# Nanobody Design Against an Enterococcus HTH DtxR-Type Domain-Containing Protein

Target sequence: MGTFSAEKEEYLKLISHYQNQNGIARTGHLAKKLSITKSSVTEMLQKLSKENFVKYVPYQGVYLTEKGVRYITYLNKKQMLLSCFLENSLKCSEEEMEGILDELEHIQNEVFFDKLEQYLKEV

Starting nanobody, numbered sequentially along the chain: QVQLVESGGGLVQAGASLRLSCAASGSTDTDGIDEMGWYRQAPGKQRELVAAILTDIGMTNYADSVKGRFTISRDRAKNMVYLQMNSLKPEDTAVYYCNFNSTKGRDVETSWGQGTQVTVSS

Structure prediction before any mutation:
């Protein structure tokens, strides 16, 4: 995977959320939550399936593969690193953090997160 | 390679408390900040995250269903991670698994324990 987009990450996060809530993510729920058409959802799920992040099960929905679960683990770590930095280093309030996290969570440059990780390990 | 051994499971009544322990051994000293966590799997359900901790910095994350009732903590000197489970409900009945995630960039290597059964009777 050379380049990853915020859109792909949002799909994987939402699929993970529905899967964790006792089920399989259904295309109708994804379309509603993302405010897009079911055909657009299907197109992205096919792309993610081709990349082996999800399995699309006809008449059932979609769930994460092991590769998808590993990527969600990575995304969760990014959010935890950002939360730690914002709360403990920058002293952001809970309210301030929500807005900032929304803006920062999709940074694709891994050097930023590598440096953030090293910084936090040392403080 | 990391080996994980869980303990502390059992049968309790609703409202009781349990403390799960997970001992990690092997190659736990990595370049990055590692994650340890607790997952659970009830019959007929997918394995789900309960709580996670970034071991070097102590940052935690909880499933909504357990916030305020469960606490993950660590003892870095002993390579132990704990899950304190208070106000247990029948819905918490599951096999609880400890895991260890070693992350470098986007690459994640995951190790799992064998699991420990928690049963909460009404």
């Amino acid at each position: 995977m050379g380049t990853f987009s915020a859109e792909k990450e949002e799909y994987l996060k939402l699929i993970s959320h529905y899967q964790n809530q006792n089920g399989i993510a259904r295309t109708g729920h994804l379309a509603k939550k993302l405010s897009i058409t079911k055909s657009s959802v299907t197109e992205m799920l096919q792309k993610l399936s081709k990349e082996n992040f999800v399995k699309y099960v006809p008449y059932q929905g979609v769930y994460l593969t092991e590769k998808g679960v590993r990527y969600i683990t990575y995304l969760n770590k990014k959010q935890m690193l950002l939360s730690c930095f914002l709360e403990n280093s920058l002293k952001c309030s809970e309210e301030e953090m929500e807005g900032i996290l929304d803006e920062l969570e999709h940074i694709q440059n891994e050097v930023f997160f590598d440096k953030l990780e090293q910084y936090l390990k040392e403080v | 390679q990391v080996q994980l051994v869980e303990s502390g499971g059992g049968l309790v009544q609703a409202g009781a408390s349990l403390r799960l322990s997970c001992a990690a051994s092997g190659s736990t000293d990595t370049d990055g900040i590692d994650e340890m966590g607790w997952y659970r799997q009830a019959p007929g359900k997918q394995r789900e995250l309960v709580a996670a901790i970034l071991t070097d910095i102590g940052m935690t994350n909880y499933a909504d269903s357990v916030k305020g009732r469960f606490t993950i903590s660590r003892d870095r000197a002993k390579n132990m991670v704990y899950l304190q489970m208070n106000s247990l409900k029948p819905e918490d009945t599951a096999v609880y698994y400890c895991n260890f995630n070693s992350t470098k960039g986007r690459d994640v290597e995951t190790s799992w324990g064998q699991g420990t059964q928690v049963t909460v009777s009404s």

All structures and binding outcomes below were predicted by modelling rather than measured.

## CDR1 and its neighbours

The first variant, Gly32Phe + Ile57Arg, ranked far lower than the starting design, which remained the parent. In CDR2, Ile57 had rested against target Cys84 and Leu120, while Gly32 in CDR1 had only grazed target Glu117 and Lys121. The variant could not be placed on the target with confidence. A charged arginine probably suited that nonpolar patch poorly, although exchanging a flexible glycine for a bulky ring may also have disturbed CDR1.

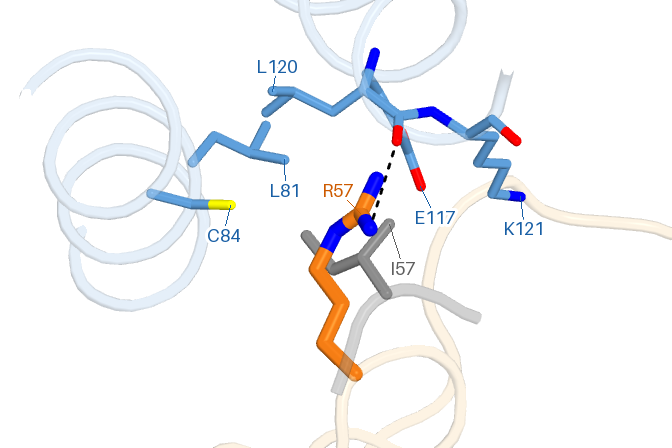
Ile57Arg is shown with the old side chain in gray, the new one in orange and target residues, including Cys84 and Leu120, in blue. These views use one predicted model apiece and draw its polar contacts as dashes; some don't hold up in repeat predictions, and the text doesn't count them.

Ile33Leu + Glu35Lys + Val108Lys was a much poorer predicted binder. Ile33 had lain against target Glu117 and Lys121, with backbone hydrogen bonds to Lys77 and Glu117. Glu35 had just reached target Thr73, and Val108 in CDR3 had met target Arg70, Thr73 and Tyr74. No reliable complex emerged, and the effects of the replacements could not be separated.

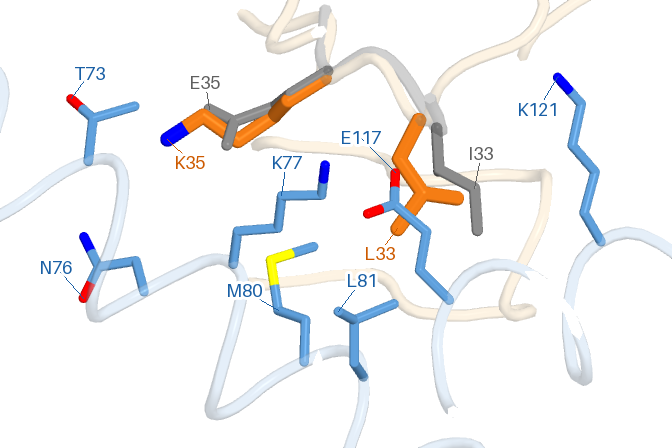
Ile33Leu and Glu35Lys are overlaid on the parent's pose near target Thr73, Lys77, Glu117 and Lys121.

Ile33Phe + Glu35Lys was far inferior by the score. Its placement was again uncertain, so the contacts of the ring that replaced Ile33 were unknown. The recurrence of Lys35 suggested that positive charge was unwelcome near target Lys77, but both variants had also altered position 33.

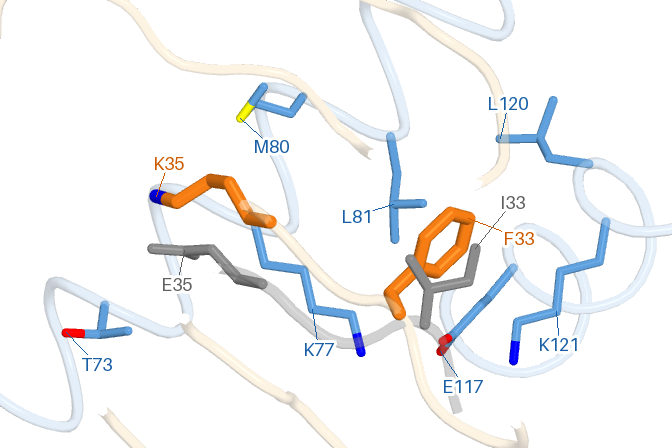
Ile33Phe and Glu35Lys appear beside target Thr73, Lys77, Glu117 and Lys121.

Thr30Asp + Asp31Phe + Ala52Phe was predicted to be very harmful. In the parent, Thr30 had brushed target Lys121, Asp31 had formed a backbone hydrogen bond to it, and Ala52 in CDR2 had lightly touched target Met80. Position 52 may have lacked room for phenylalanine, but the variant gave no dependable pose in which to check this.

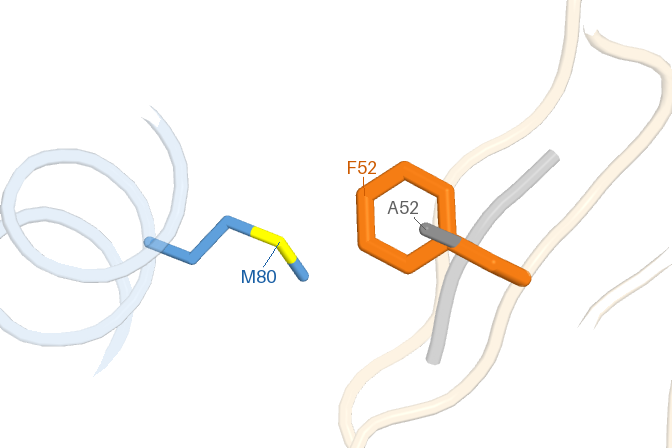
Ala52Phe is shown with target Met80.

## CDR2 and CDR3 along the helical face

Thr60Ser + Val108Ile ranked about level with the parent and was not kept. In CDR2, serine skimmed target Met80 just as threonine had. Ile108 held on to target Arg70 and Tyr74 but lost Thr73. Both replacements conserved the character of the side chain, which probably explained the tolerance.

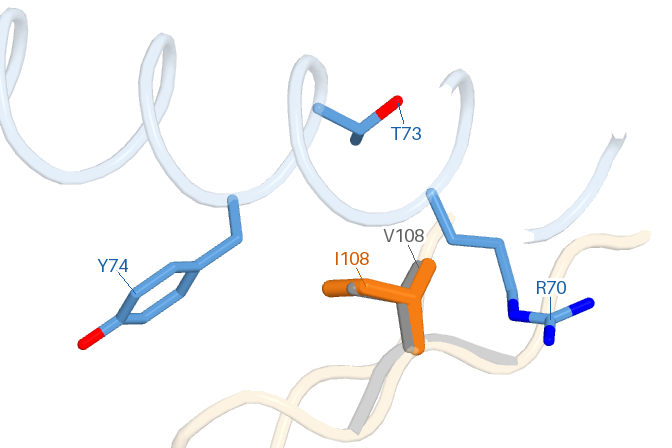
Val108Ile is shown against target Arg70, Thr73 and Tyr74.

Met59His + Thr103Ile was predicted to be harmless, but offered no gain and was set aside. Histidine in CDR2 covered target Met80, Ser83 and Cys84 as methionine had, suggesting that a ring fitted there. In CDR3, Ile103 kept threonine's contact with target Lys77 and added Thr73. Losses elsewhere, including backbone hydrogen bonds from binder Asp31 and Ile33, may have offset the added packing.

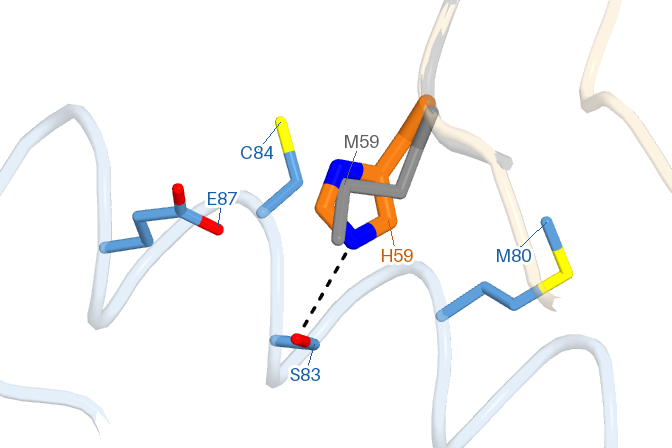
Met59His appears with target Met80, Ser83, Cys84 and Glu87.

Gly105Pro ranked far below the parent. This CDR3 glycine had made only glancing contact with target Tyr74 and Glu110, yet its replacement left no trustworthy binding mode. Glycine permits backbone angles that proline forbids, so the loop's shape was probably at stake.

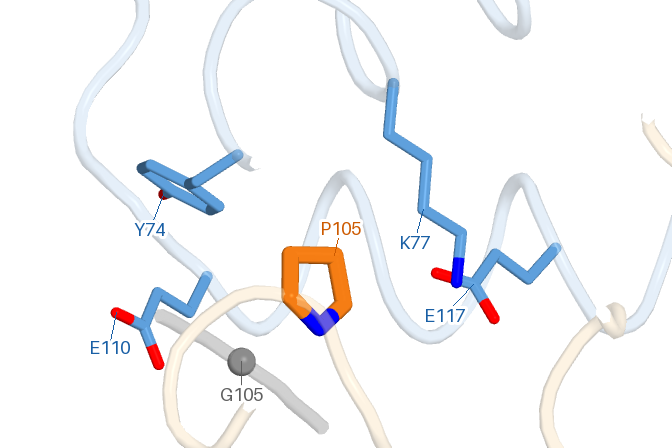
Gly105Pro is shown near target Tyr74, Lys77 and Glu110.

## Around target Thr73, Tyr74 and Lys77

Glu35Met was a far better predicted binder and became the parent. Where glutamate had scarcely reached target Thr73, methionine packed against both Thr73 and Lys77. Binder Ala52 also settled onto target Met80, although Val108 lost its contacts with target Arg70 and Thr73. The site apparently preferred a flexible, nonpolar side chain to either charge. A target lysine need not call for an acidic partner, since its hydrocarbon stem also offers a packing surface.

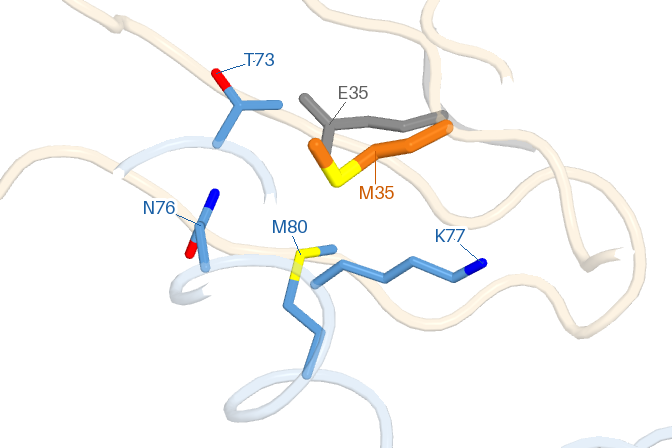
Glu35Met is shown among target Thr73, Asn76, Lys77 and Met80.

Arg106Ile was inferior by the score to this new parent. The CDR3 arginine had hydrogen-bonded to target Tyr71 and Gln108, leaned on Tyr74 and formed a salt bridge with Glu110. Isoleucine merely packed against target Tyr71. A new hydrogen bond from binder Asn61 to target Asn76 seemingly could not repay those losses.

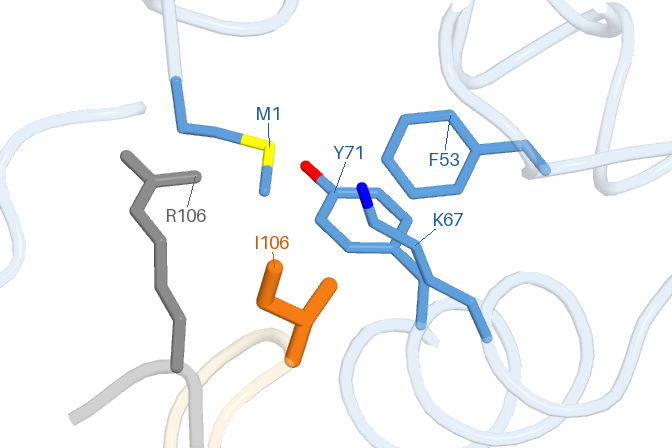
Arg106Ile is shown near target Phe53, Lys67 and Tyr71, with the parent overlaid on the variant's pose.

Leu54Asn + Val108Ile was predicted to be severely harmful. Leu54 in CDR2 had nestled against target Met80 and Leu81, and Val108 against target Tyr74; the variant had no convincing pose. Because Ile108 had been tolerated in the earlier parent, the likelier cause was the small, polar asparagine facing a hydrophobic patch.

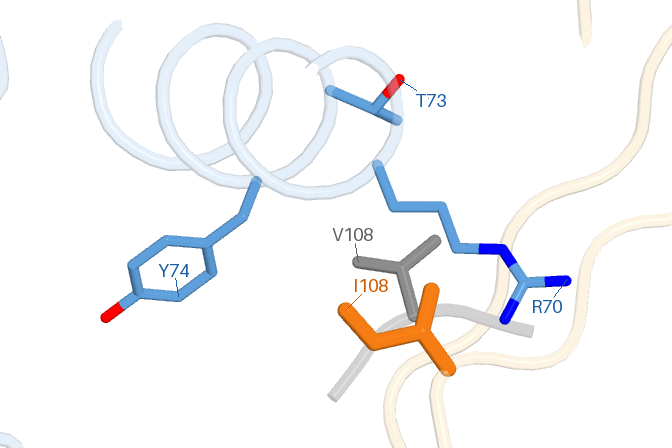
Val108Ile is overlaid on the parent's pose beside target Arg70, Thr73 and Tyr74.

Thr103Ile + Arg106Pro ranked higher, and both replacements were carried forward. Position 103 exchanged a hydrogen bond to target Lys77 for packing against Tyr74 and Lys77. Pro106 gave up arginine's polar network but lay against target Tyr71 and Tyr74, the latter a contact that Ile106 had lost. Proline often packs well on aromatic rings, though neither replacement was tested alone. In CDR1, Ile33 lost contacts, while Asp34 gained a salt bridge to target Lys77 and approached the like-charged Glu117.

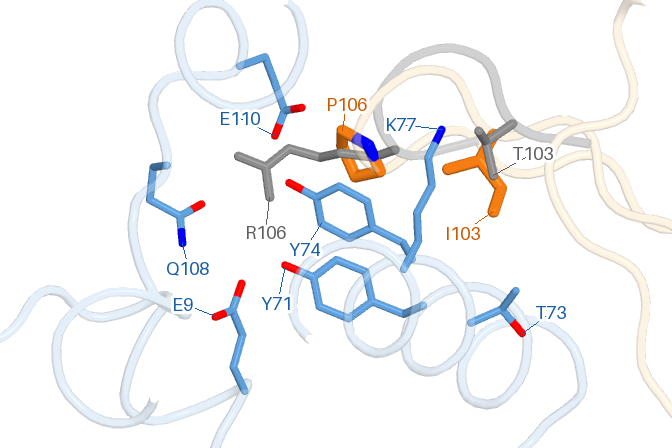
Thr103Ile and Arg106Pro appear with target Tyr71, Thr73, Tyr74 and Lys77.

## The CDR2 patch and the end of CDR3

Met59Tyr + Thr110Trp was a poorer predicted binder and was dropped. Tyr59 retained methionine's contacts and added a hydrogen bond to target Glu87. Trp110, late in CDR3, extended threonine's contact with target Arg70 to Val69 and Thr73. However, binder Asp34 lost its salt bridge and Tyr39 left target Val69, while binder Ile33 recovered its earlier contacts. These wider shifts may have outweighed the local gains.

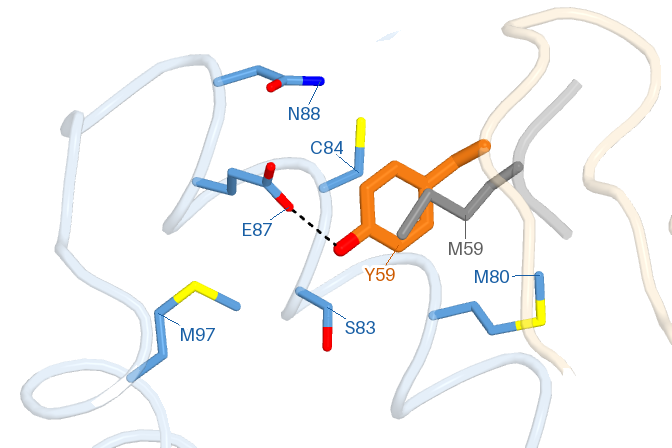
Met59Tyr is shown with target Met80, Ser83, Cys84 and Glu87.

Leu54His + Asn61Ser was about equal by the score, and the parent stood. Leucine had contacted target Lys77, Met80 and Leu81; histidine kept Lys77 and turned to Glu117, forming a hydrogen bond that perhaps compensated for the lost packing. Also in CDR2, the shorter Ser61 nearly lost asparagine's contact with target Met80.

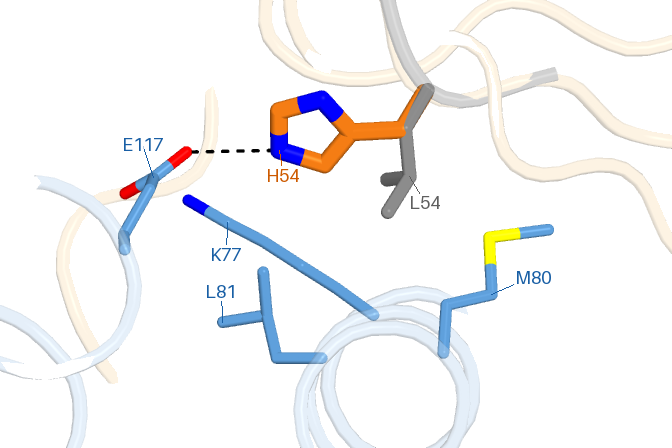
Leu54His appears among target Lys77, Met80, Leu81 and Glu117.

Leu54Asp + Thr110Asp ranked much lower. No credible complex was obtained, even though position 110 had adjoined the positively charged target Arg70. Aspartate at 54 would have brought negative charge to the nonpolar target Met80 and Leu81, close to Glu117. With the asparagine and histidine variants, this suggested that position 54 needed enough bulk to pack.

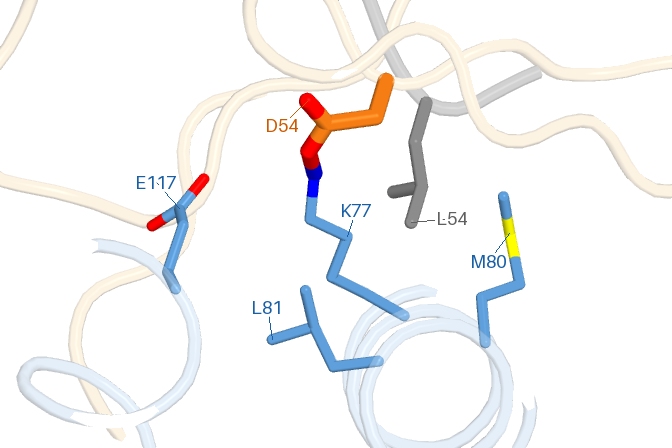
Leu54Asp is shown with target Lys77, Met80, Leu81 and Glu117.

Ile53Phe + Asn61Pro + Pro106Val was a far poorer predicted binder. Position 53 in CDR2 lost its faint touch on target Met80, but Pro61 still met Met80, and Val106 still met target Tyr71 and Tyr74. Elsewhere, binder Met35 lost target Lys77, and binder Thr110 lost target Arg70. The local contacts did not explain so large a fall; altered backbone preferences may have contributed.

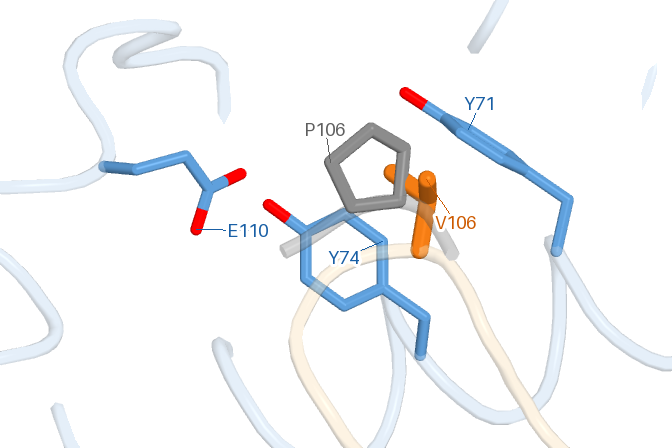
Pro106Val is shown beside target Tyr71, Tyr74 and Glu110.

## Near the target's charged side chains

Asp56Glu was predicted to be harmless, with no advantage to carry forward. The longer CDR2 side chain still lay against target Lys121 but lost the salt bridge to it, while binder Ala52 and Ile57 gained packing. The bridge therefore appeared dispensable.

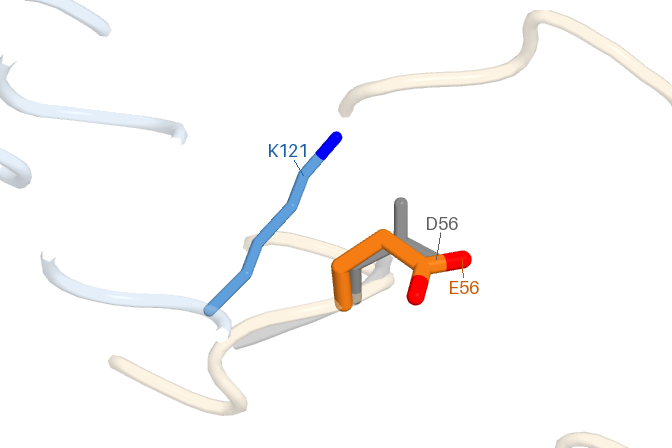
Asp56Glu is shown with target Lys121.

Ile103Val + Gly105Arg was greatly inferior by the score. The smaller Val103 made a backbone hydrogen bond to target Lys77 but lost isoleucine's packing on Tyr74 and Lys77. Arg105 pressed against target Glu110, which glycine had only brushed, and binder Asp34 lost its salt bridge. Either replacement could have been responsible, although the result echoed the earlier loss of Gly105.

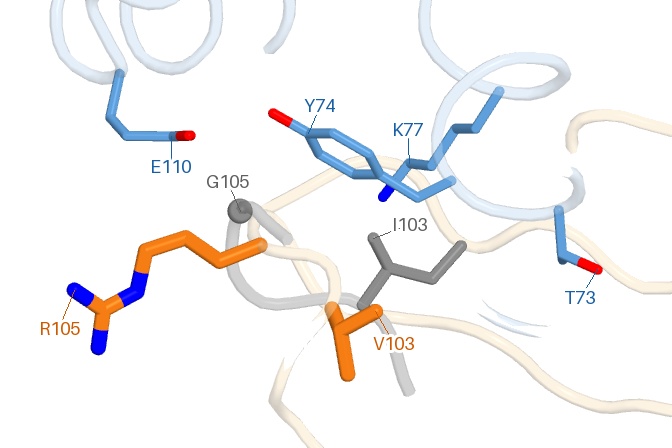
Ile103Val and Gly105Arg appear near target Thr73, Tyr74, Lys77 and Glu110.

Met59Tyr + Glu109Asp + Thr110Trp was superior by the score and was adopted. Tyr59 kept the contacts with target Met80, Ser83 and Cys84, and both packed against and hydrogen-bonded to Glu87. Trp110 spread from target Arg70 to Glu66 and Val69, and this time binder Asp34 kept its salt bridge. The same parent had lost ground with Met59Tyr + Thr110Trp, so Glu109Asp made the difference in this combination. Its own contacts hardly explained why: Glu109 had no steady partner, and Asp109 only grazed target Arg70. An indirect effect on the seating of CDR3 was plausible.

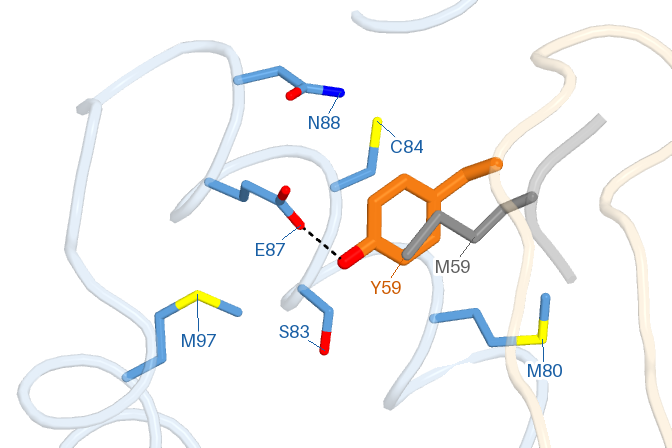
Met59Tyr appears beside target Met80, Ser83, Cys84 and Glu87.

## The whole interface

This last variant was the best overall and ranked far higher than the starting design. It carried Glu35Met + Met59Tyr + Thr103Ile + Arg106Pro + Glu109Asp + Thr110Trp.

Final nanobody: QVQLVESGGGLVQAGASLRLSCAASGSTDTDGIDMMGWYRQAPGKQRELVAAILTDIGYTNYADSVKGRFTISRDRAKNMVYLQMNSLKPEDTAVYYCNFNSIKGPDVDWSWGQGTQVTVSS

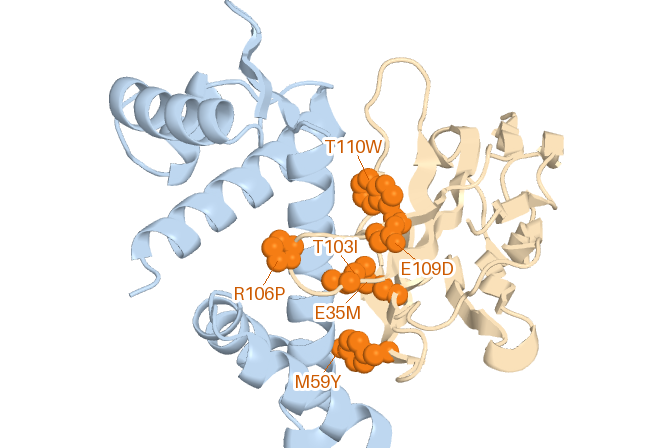
The final complex is shown with the target in pale blue, the binder in pale orange and the side chains that differ from the start as orange spheres.

The predictions favored nonpolar packing along the target's helical face. The clearest case was methionine at binder position 35, against target Lys77. Isoleucine at 103 and proline at 106 were favored together, covering target Tyr71, Tyr74 and Lys77 beside binder Val108. In CDR2, Leu54 served target Met80 and Leu81, and Ile57 served target Leu120 and Lys121. Tyrosine at 59 and tryptophan at 110 broadened the contact, but were predicted to help only when accompanied by Asp109. Polar links completed the modelled interface, from binder Asp34, Asp56, Tyr59 and Asn61 to target Lys77, Lys121, Glu87 and Asn76, respectively.

In the binder, the predictions disfavored replacing Gly105 or placing isoleucine at 106. Less certainly, because they came with other replacements, they also argued against lysine at 35, asparagine or aspartate at 54, and arginine at 57. Overall, they favored added packing that left the loops' shape and neighbouring contacts largely intact.